# Reshaping a minibinder for the CUB domain of blastula protease 10

The target is the CUB domain of blastula protease 10, from the sea urchin *Paracentrotus lividus*.

Target sequence: CGGSFGGTQGRVATPNYPNNYDNDLECVYVIEVEIGRRVELDFIDFVLEDETNCRWDSLSINLGDGIKIDMKMCGREYPAASLVSIGNNMELTLISDRSVTDRGFMADYRAI

Starting minibinder, 86 residues: NERERRKRMRARLFQAFFFILQQMVAAYVEAEGNPELRAKLQALMERLSDDYQPFRADDDADLEEVAAVLESYLAQLRALERELRQ

Folding the sequences together gives this model.
Amino acid sequence: CGGSFGGTQGRVATPNYPNNYDNDLECVYVIEVEIGRRVELDFIDFVLEDETNCRWDSLSINLGDGIKIDMKMCGREYPAASLVSIGNNMELTLISDRSVTDRGFMADYRAI
Amino acid sequence: NERERRKRMRARLFQAFFFILQQMVAAYVEAEGNPELRAKLQALMERLSDDYQPFRADDDADLEEVAAVLESYLAQLRALERELRQ
């Protein structure tokens, strides 16, 4: 699951979307666009197991350039506005644990 | 009811966090060629994240305090933006 994504636009989603994602996942989505451009990500849907600390299931987002920001997300809340990377890459990491899943997420990206 | 009001407030603060963070990212990108200012912006982004995440973990967090913390970070960002644009 996960993989490498490029081009001027595309779509990323949890495995099986809109059906439930599997247990025990670690999916890494590496989005890289042309040097000199940035990745703009827009969530269309987001439903992970809701847990206070996102201890069980989570989606983490890395905006690039080595900047360490803890952007874990779970439950049903997601940013309404676009998320834009610092440079030409963005990385998403989906973690699911041993039990309880939901339909996951779907997001569009584009080079800007 | 009070539970729903609190839930809506938490959702609004969640959106505010991402809005402020994206403003910091924009300033960081705009500060290309100014390594001193970029270092300040990077530290600000990292500290914002570190200060916000415990509130997500706390169902009983004081939401007015969370709002004040986010407002403080926005004010700090605005001050750095003035430096950026002279």

The site spans target strands and loops, offering hydrophobic side chains such as Ile69, Met71, Pro79 and Ile86 beside exposed backbone. The binder meets it with helices 1 and 2. Every structure and effect on binding here comes from a model's prediction, not a measurement.

Each design makes changes to the baseline, the best binder so far, and is compared with it.

## Design 1

In this model, p.Phe14Pro with p.Tyr28Val and p.Arg38Lys appears to weaken binding. On helix 1, Phe14 lies against target Glu77, Tyr78 and Pro79, whereas proline reaches only Glu77 and may strain the helix. Val28 gives up tyrosine's hydrogen bond to target Asp65 and its contact with Ile67. A new salt bridge from binder Lys38 to Asp65 apparently cannot compensate, and the baseline stays.

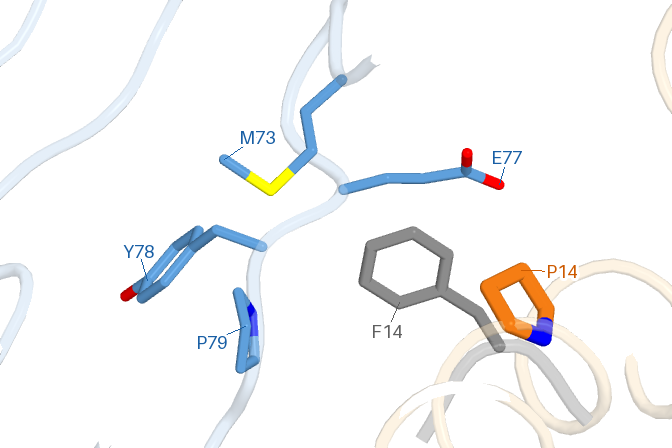
The change p.Phe14Pro, old side chain gray and new orange, with target Met73, Glu77, Tyr78 and Pro79 in blue. In every panel, a dashed line is a polar contact in that particular model; the discussion ignores those that don't recur across predictions.

## Design 2

Swap in p.Gln15Trp and p.Asp59Thr, and predicted binding ends up far weaker. The amide of binder Gln15 hydrogen-bonds to the target backbone at Tyr78 and Ala80. Tryptophan keeps the Tyr78 bond but loses Ala80 and the contact with Pro79, suggesting that a bulky ring cannot replace a group that both donates and accepts hydrogen bonds. Thr59, in a binder loop, picks up target Thr52. Neither change is kept.

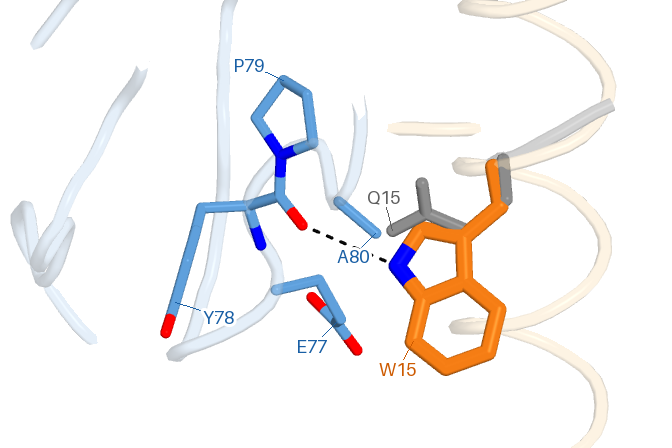
The change p.Gln15Trp beside target Glu77 through Ala80.

## Design 3

The variant with p.Gln15Val and p.Leu21Ser is predicted to bind worse. Valine has no polar side-chain group to offer the target backbone, and neighbouring binder Phe14 also loses its contacts. Leu21 spans target Ile69 and Met71, while the small, polar serine reaches only Met71. Either change could be responsible, and both are dropped.

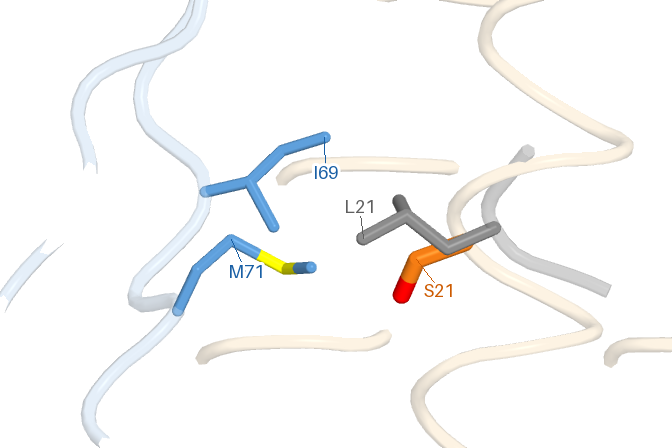
The change p.Leu21Ser with target Ile69 and Met71.

## Design 4

In this model, p.Ala26Asn with p.Arg56Met appears to leave the binder better at binding the target. Where alanine has no lasting contact, Asn26 on helix 1 hydrogen-bonds to target Arg38. On helix 2, Met56 forfeits arginine's bond to the backbone of target Lys72 and only grazes the surface, but binder Ala57 and Asp59 now meet target Asn53 and Thr52, respectively.

The gain may come from the new bond, the closer fit or both. This pair enters the baseline.

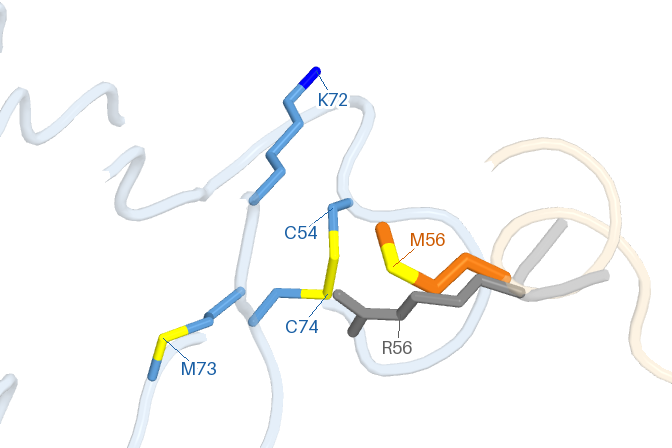
The change p.Arg56Met near target Cys54, Lys72, Met73 and Cys74.

## Design 5

Introduce p.Tyr52Phe and p.Gln53Asn, and the binder ends up weaker in the prediction. Binder Gln53 hydrogen-bonds to target Asp70, which the shorter asparagine does not reach here. Position 52 has no stable contact with either ring, so its part is unclear. Farther away, binder Phe14 slips off target Tyr78 and Pro79. The baseline stands.

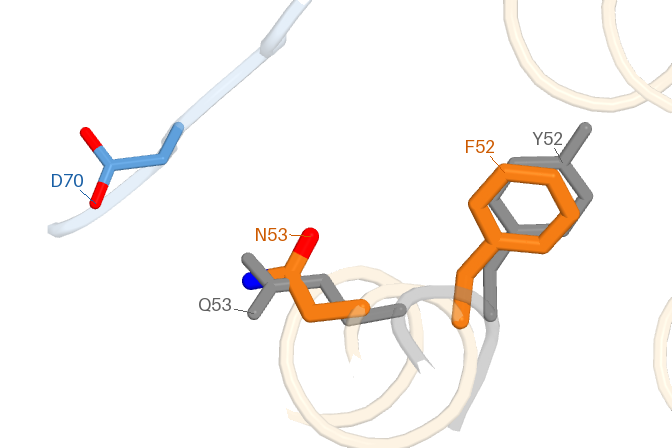
The changes p.Gln53Asn and p.Tyr52Phe with target Asp70.

## Design 6

The variant with p.Val25Ala and p.Gln53Asn is expected to bind about as well as the baseline. Ala25 still touches target Ile86, so a smaller nonpolar group seems adequate at this point on helix 1. Binder Asn53 merely brushes target Asp70, losing the hydrogen bond at little apparent cost. Neither change is adopted.

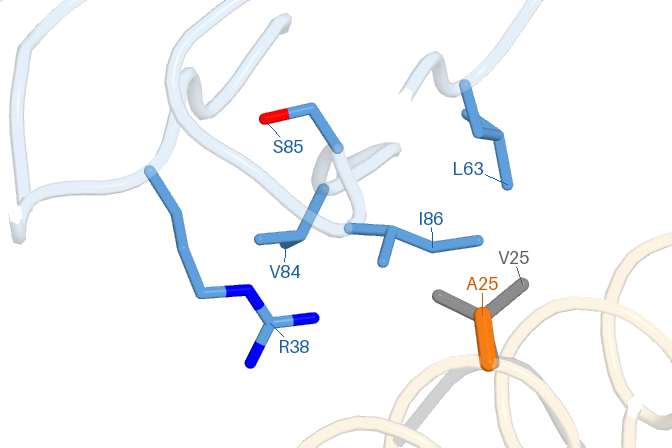
The change p.Val25Ala near target Leu63, Val84 and Ile86.

## Design 7

As modelled, p.Glu46Ser with p.Asp59Leu appears to leave the binder worse at holding the target. Ser46 loses glutamate's faint contact with target Ile67 and Lys68, and the loop's Leu59 meets target Cys74 instead of Thr52. Helix 1 also sheds hydrophobic contacts with target Met71, Met73 and Ile86, a distant effect that the local contacts do not explain. Both changes are discarded.

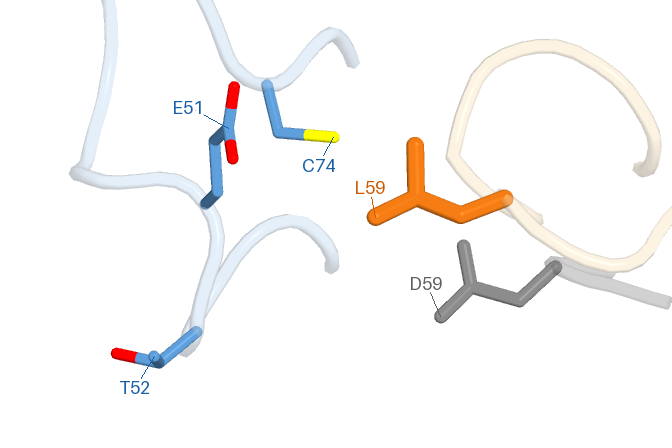
The change p.Asp59Leu with target Glu51, Thr52 and Cys74.

## Design 8

Swap in p.Phe14Tyr and p.Gln22Val, and computed binding becomes far weaker. Tyr14 retains target Met73 but loses Glu77, Tyr78 and Pro79. Val22 cannot reproduce glutamine's hydrogen bond to the backbone of target Val84, and the whole binder shifts on the site. The added hydroxyl, the missing amide or both may unseat helix 1, and the baseline is unchanged.

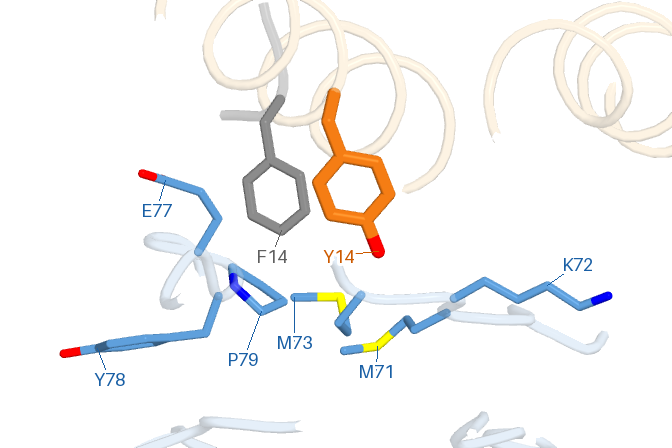
The change p.Phe14Tyr among target Met73, Glu77, Tyr78 and Pro79.

## Design 9

The variant with p.Leu21Lys and p.Asn26Gln is predicted to bind far worse. Lys21 finds the backbone of target Lys68 but leaves Met71, and its charge probably suits this hydrophobic patch poorly. The longer Gln26 loses the hydrogen bond to target Arg38, while binder Gln22 lets go of target Val84. Neither change carries forward.

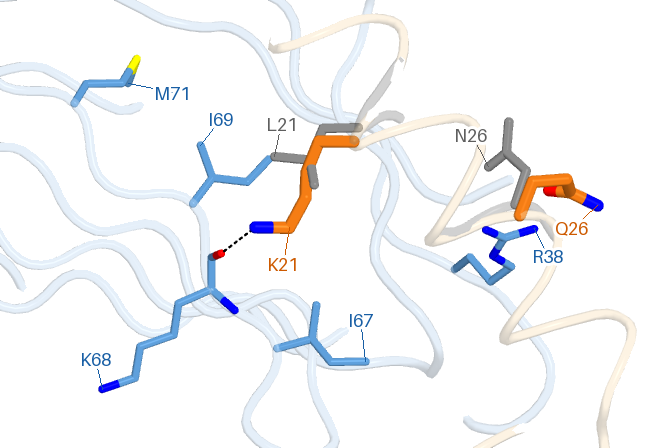
The changes p.Leu21Lys and p.Asn26Gln with target Arg38, Lys68, Ile69 and Met71.

## Design 10

In this model, p.Gln42Ile with p.Ala57Tyr appears to reduce binding. Both sit on helix 2. Ile42 rests against target Ile67 as glutamine does, and Tyr57 trades alanine's contact with target Asn53 for Cys54 and Lys72. These contacts give no clear reason for the decline, and the baseline remains.

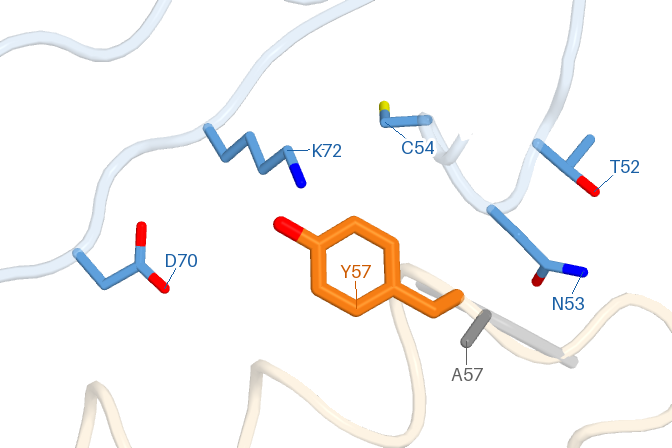
The change p.Ala57Tyr near target Asn53, Cys54 and Lys72.

## Design 11

Bring in p.Phe18Leu, p.Gln53Asn and p.Pro54Ala, and the result is predicted to be a stronger binder. Leu18 keeps target Met71 and Pro79 while releasing Met73 and Leu83. Binder Asn53 now hydrogen-bonds to the target backbone at Asp70 and Lys72. Binder Tyr52 also engages, lying against target Met71 and Lys72 and bonding to the latter's backbone.

Ala54 makes no lasting contact, but removing proline may let helix 2 settle against the target strand. That could explain why Asn53 forms bonds absent in designs 5 and 6, although no change is tested alone. All three join the baseline.

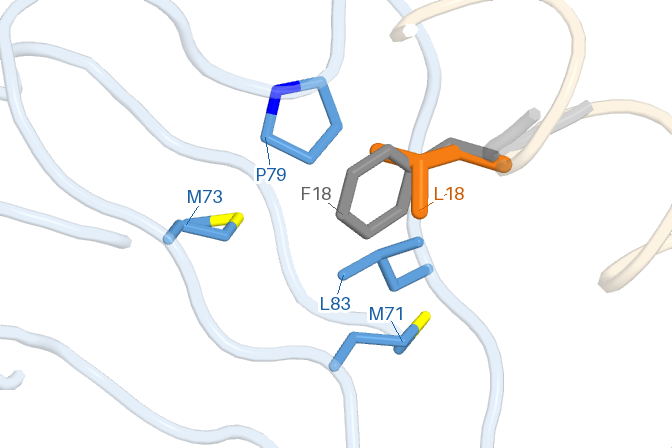
The change p.Phe18Leu with target Met71, Met73, Pro79 and Leu83.

## Design 12

The variant with p.Val25Ala, p.Tyr52Phe and p.Asp59Pro is computed to bind about as well as the new baseline. Phe52 loses the bond to target Lys72 but lies against Met71 and Met73, suggesting that the ring can serve without its hydroxyl. Ala25 and Pro59 preserve the contacts with target Ile86 and Thr52, respectively. The baseline is retained.

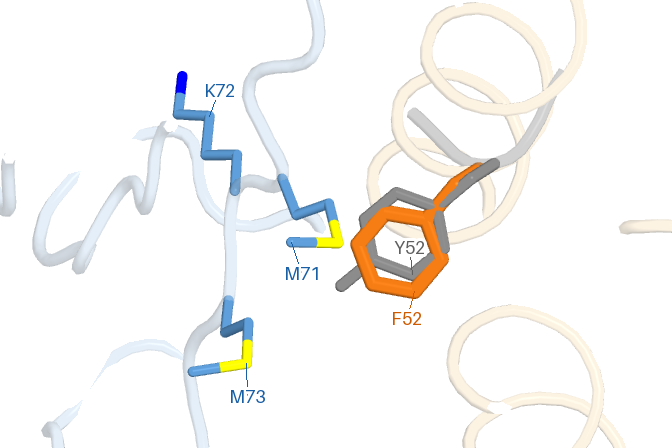
The change p.Tyr52Phe beside target Met71, Lys72 and Met73.

## Design 13

In this model, p.Gln15Arg with p.Glu46Asp appears to loosen the binder's hold. Arg15 gains a salt bridge to target Glu77 but surrenders glutamine's backbone bonds at Tyr78 and Ala80. The shorter Asp46 scarcely reaches target Lys68. A charge pair may be a poor exchange for well-placed backbone bonds, and both changes are set aside.

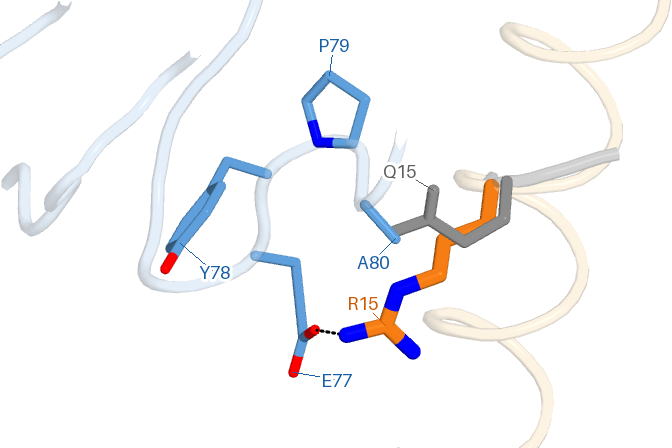
The change p.Gln15Arg alongside target Glu77 through Ala80.

## Design 14

Swap in p.Gln15Ile, p.Val29Gly and p.Tyr52Val, and expected binding falls sharply. Ile15 cannot make glutamine's hydrogen bonds, and binder Phe14 loses target Glu77 through Pro79, echoing design 3. Gly29 has no side chain to offer target Ile86, and Val52 no longer reaches target Met71 or Lys72. Losses on both helices probably add up, and nothing is kept.

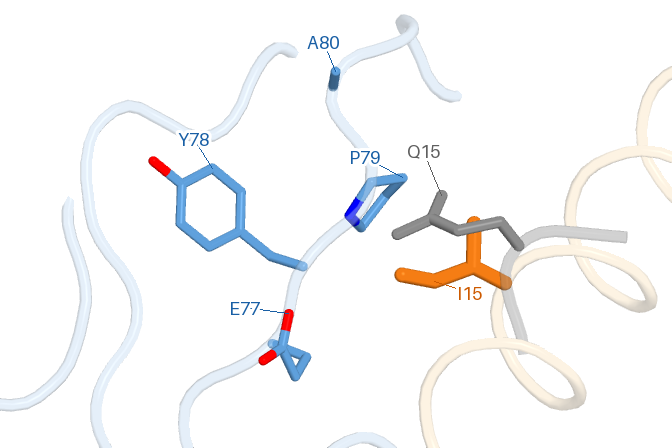
The change p.Gln15Ile near target Glu77 through Ala80.

## Design 15

The variant with p.Phe14Asp and p.Asp59Asn is predicted to bind far worse. Small, charged Asp14 touches only target Met73 and may be repelled by nearby Glu77. Asn59 leaves target Thr52, while binder Gln15 and Tyr52 lose their bonds to target Ala80 and Lys72, respectively. The baseline holds.

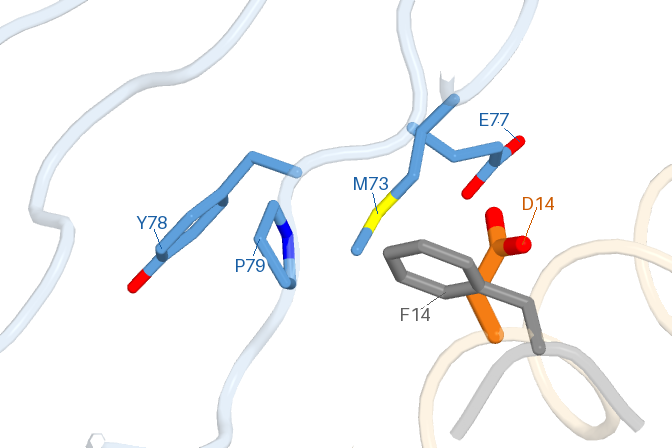
The change p.Phe14Asp with target Met73, Glu77, Tyr78 and Pro79.

## Design 16

As modelled, p.Asn26Ala with p.Asn53Gln and p.Asp59Glu appears to leave the binder worse at binding. Ala26 loses the hydrogen bond to target Arg38. Gln53 keeps the backbone bond at target Asp70 but not Lys72, and Glu59 only skims target Thr52. This fits a useful role for the two binder asparagines without isolating either. The changes are dropped.

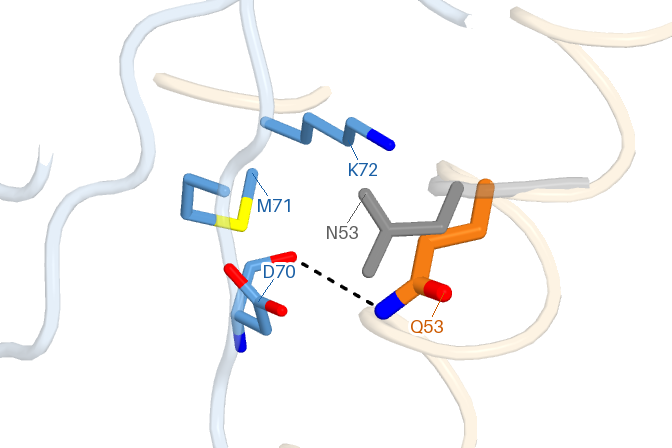
The change p.Asn53Gln beside target Asp70, Met71 and Lys72.

## The resulting binder

Design 11 is the best overall and is predicted to bind far better than the start, with a confidently modelled interface. It carries p.Phe18Leu, p.Ala26Asn, p.Gln53Asn, p.Pro54Ala and p.Arg56Met.

Final sequence: NERERRKRMRARLFQAFLFILQQMVNAYVEAEGNPELRAKLQALMERLSDDYNAFMADDDADLEEVAAVLESYLAQLRALERELRQ

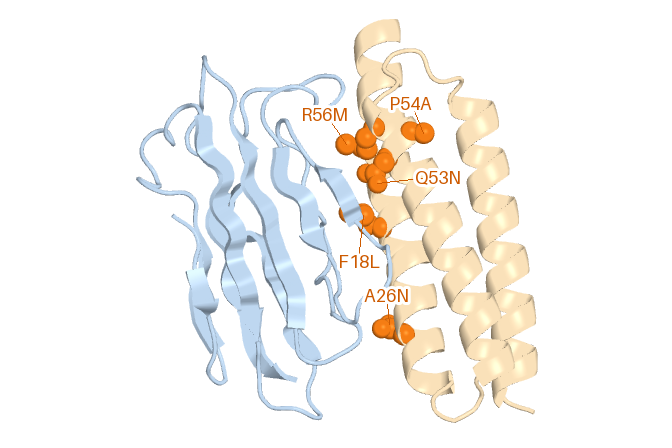
The final complex, target pale blue and binder pale orange, with side chains that differ from the start as orange spheres.

## What this target wants

Because changes come in groups, each preference is an inference. On binder helix 1, the predictions favor phenylalanine at 14 against target Met73 and Glu77 through Pro79, and hydrophobic residues such as leucine at 18 and 21 around target Met71. Binder Val25, Tyr28 and Val29 cover target Ile86, with alanine tolerated at 25. Amides supply the favored hydrogen bonds: binder Gln15 to the target backbone at Tyr78 and Ala80, Gln22 to that of Val84, and Asn26 to target Arg38.

On helix 2, the predictions favor an aromatic ring at 52 and asparagine at 53, accompanied by alanine at 54, along the target strand from Asp70 to Met73. Methionine is accommodated at 56.

They disfavor proline, aspartate or tyrosine at binder position 14, polar or charged residues at 21, and trading the glutamine at 15 or 22 for a side chain that cannot keep its backbone bonds. Above all, they favor hydrophobic contact flanked by amides of the length needed to reach the target's backbone.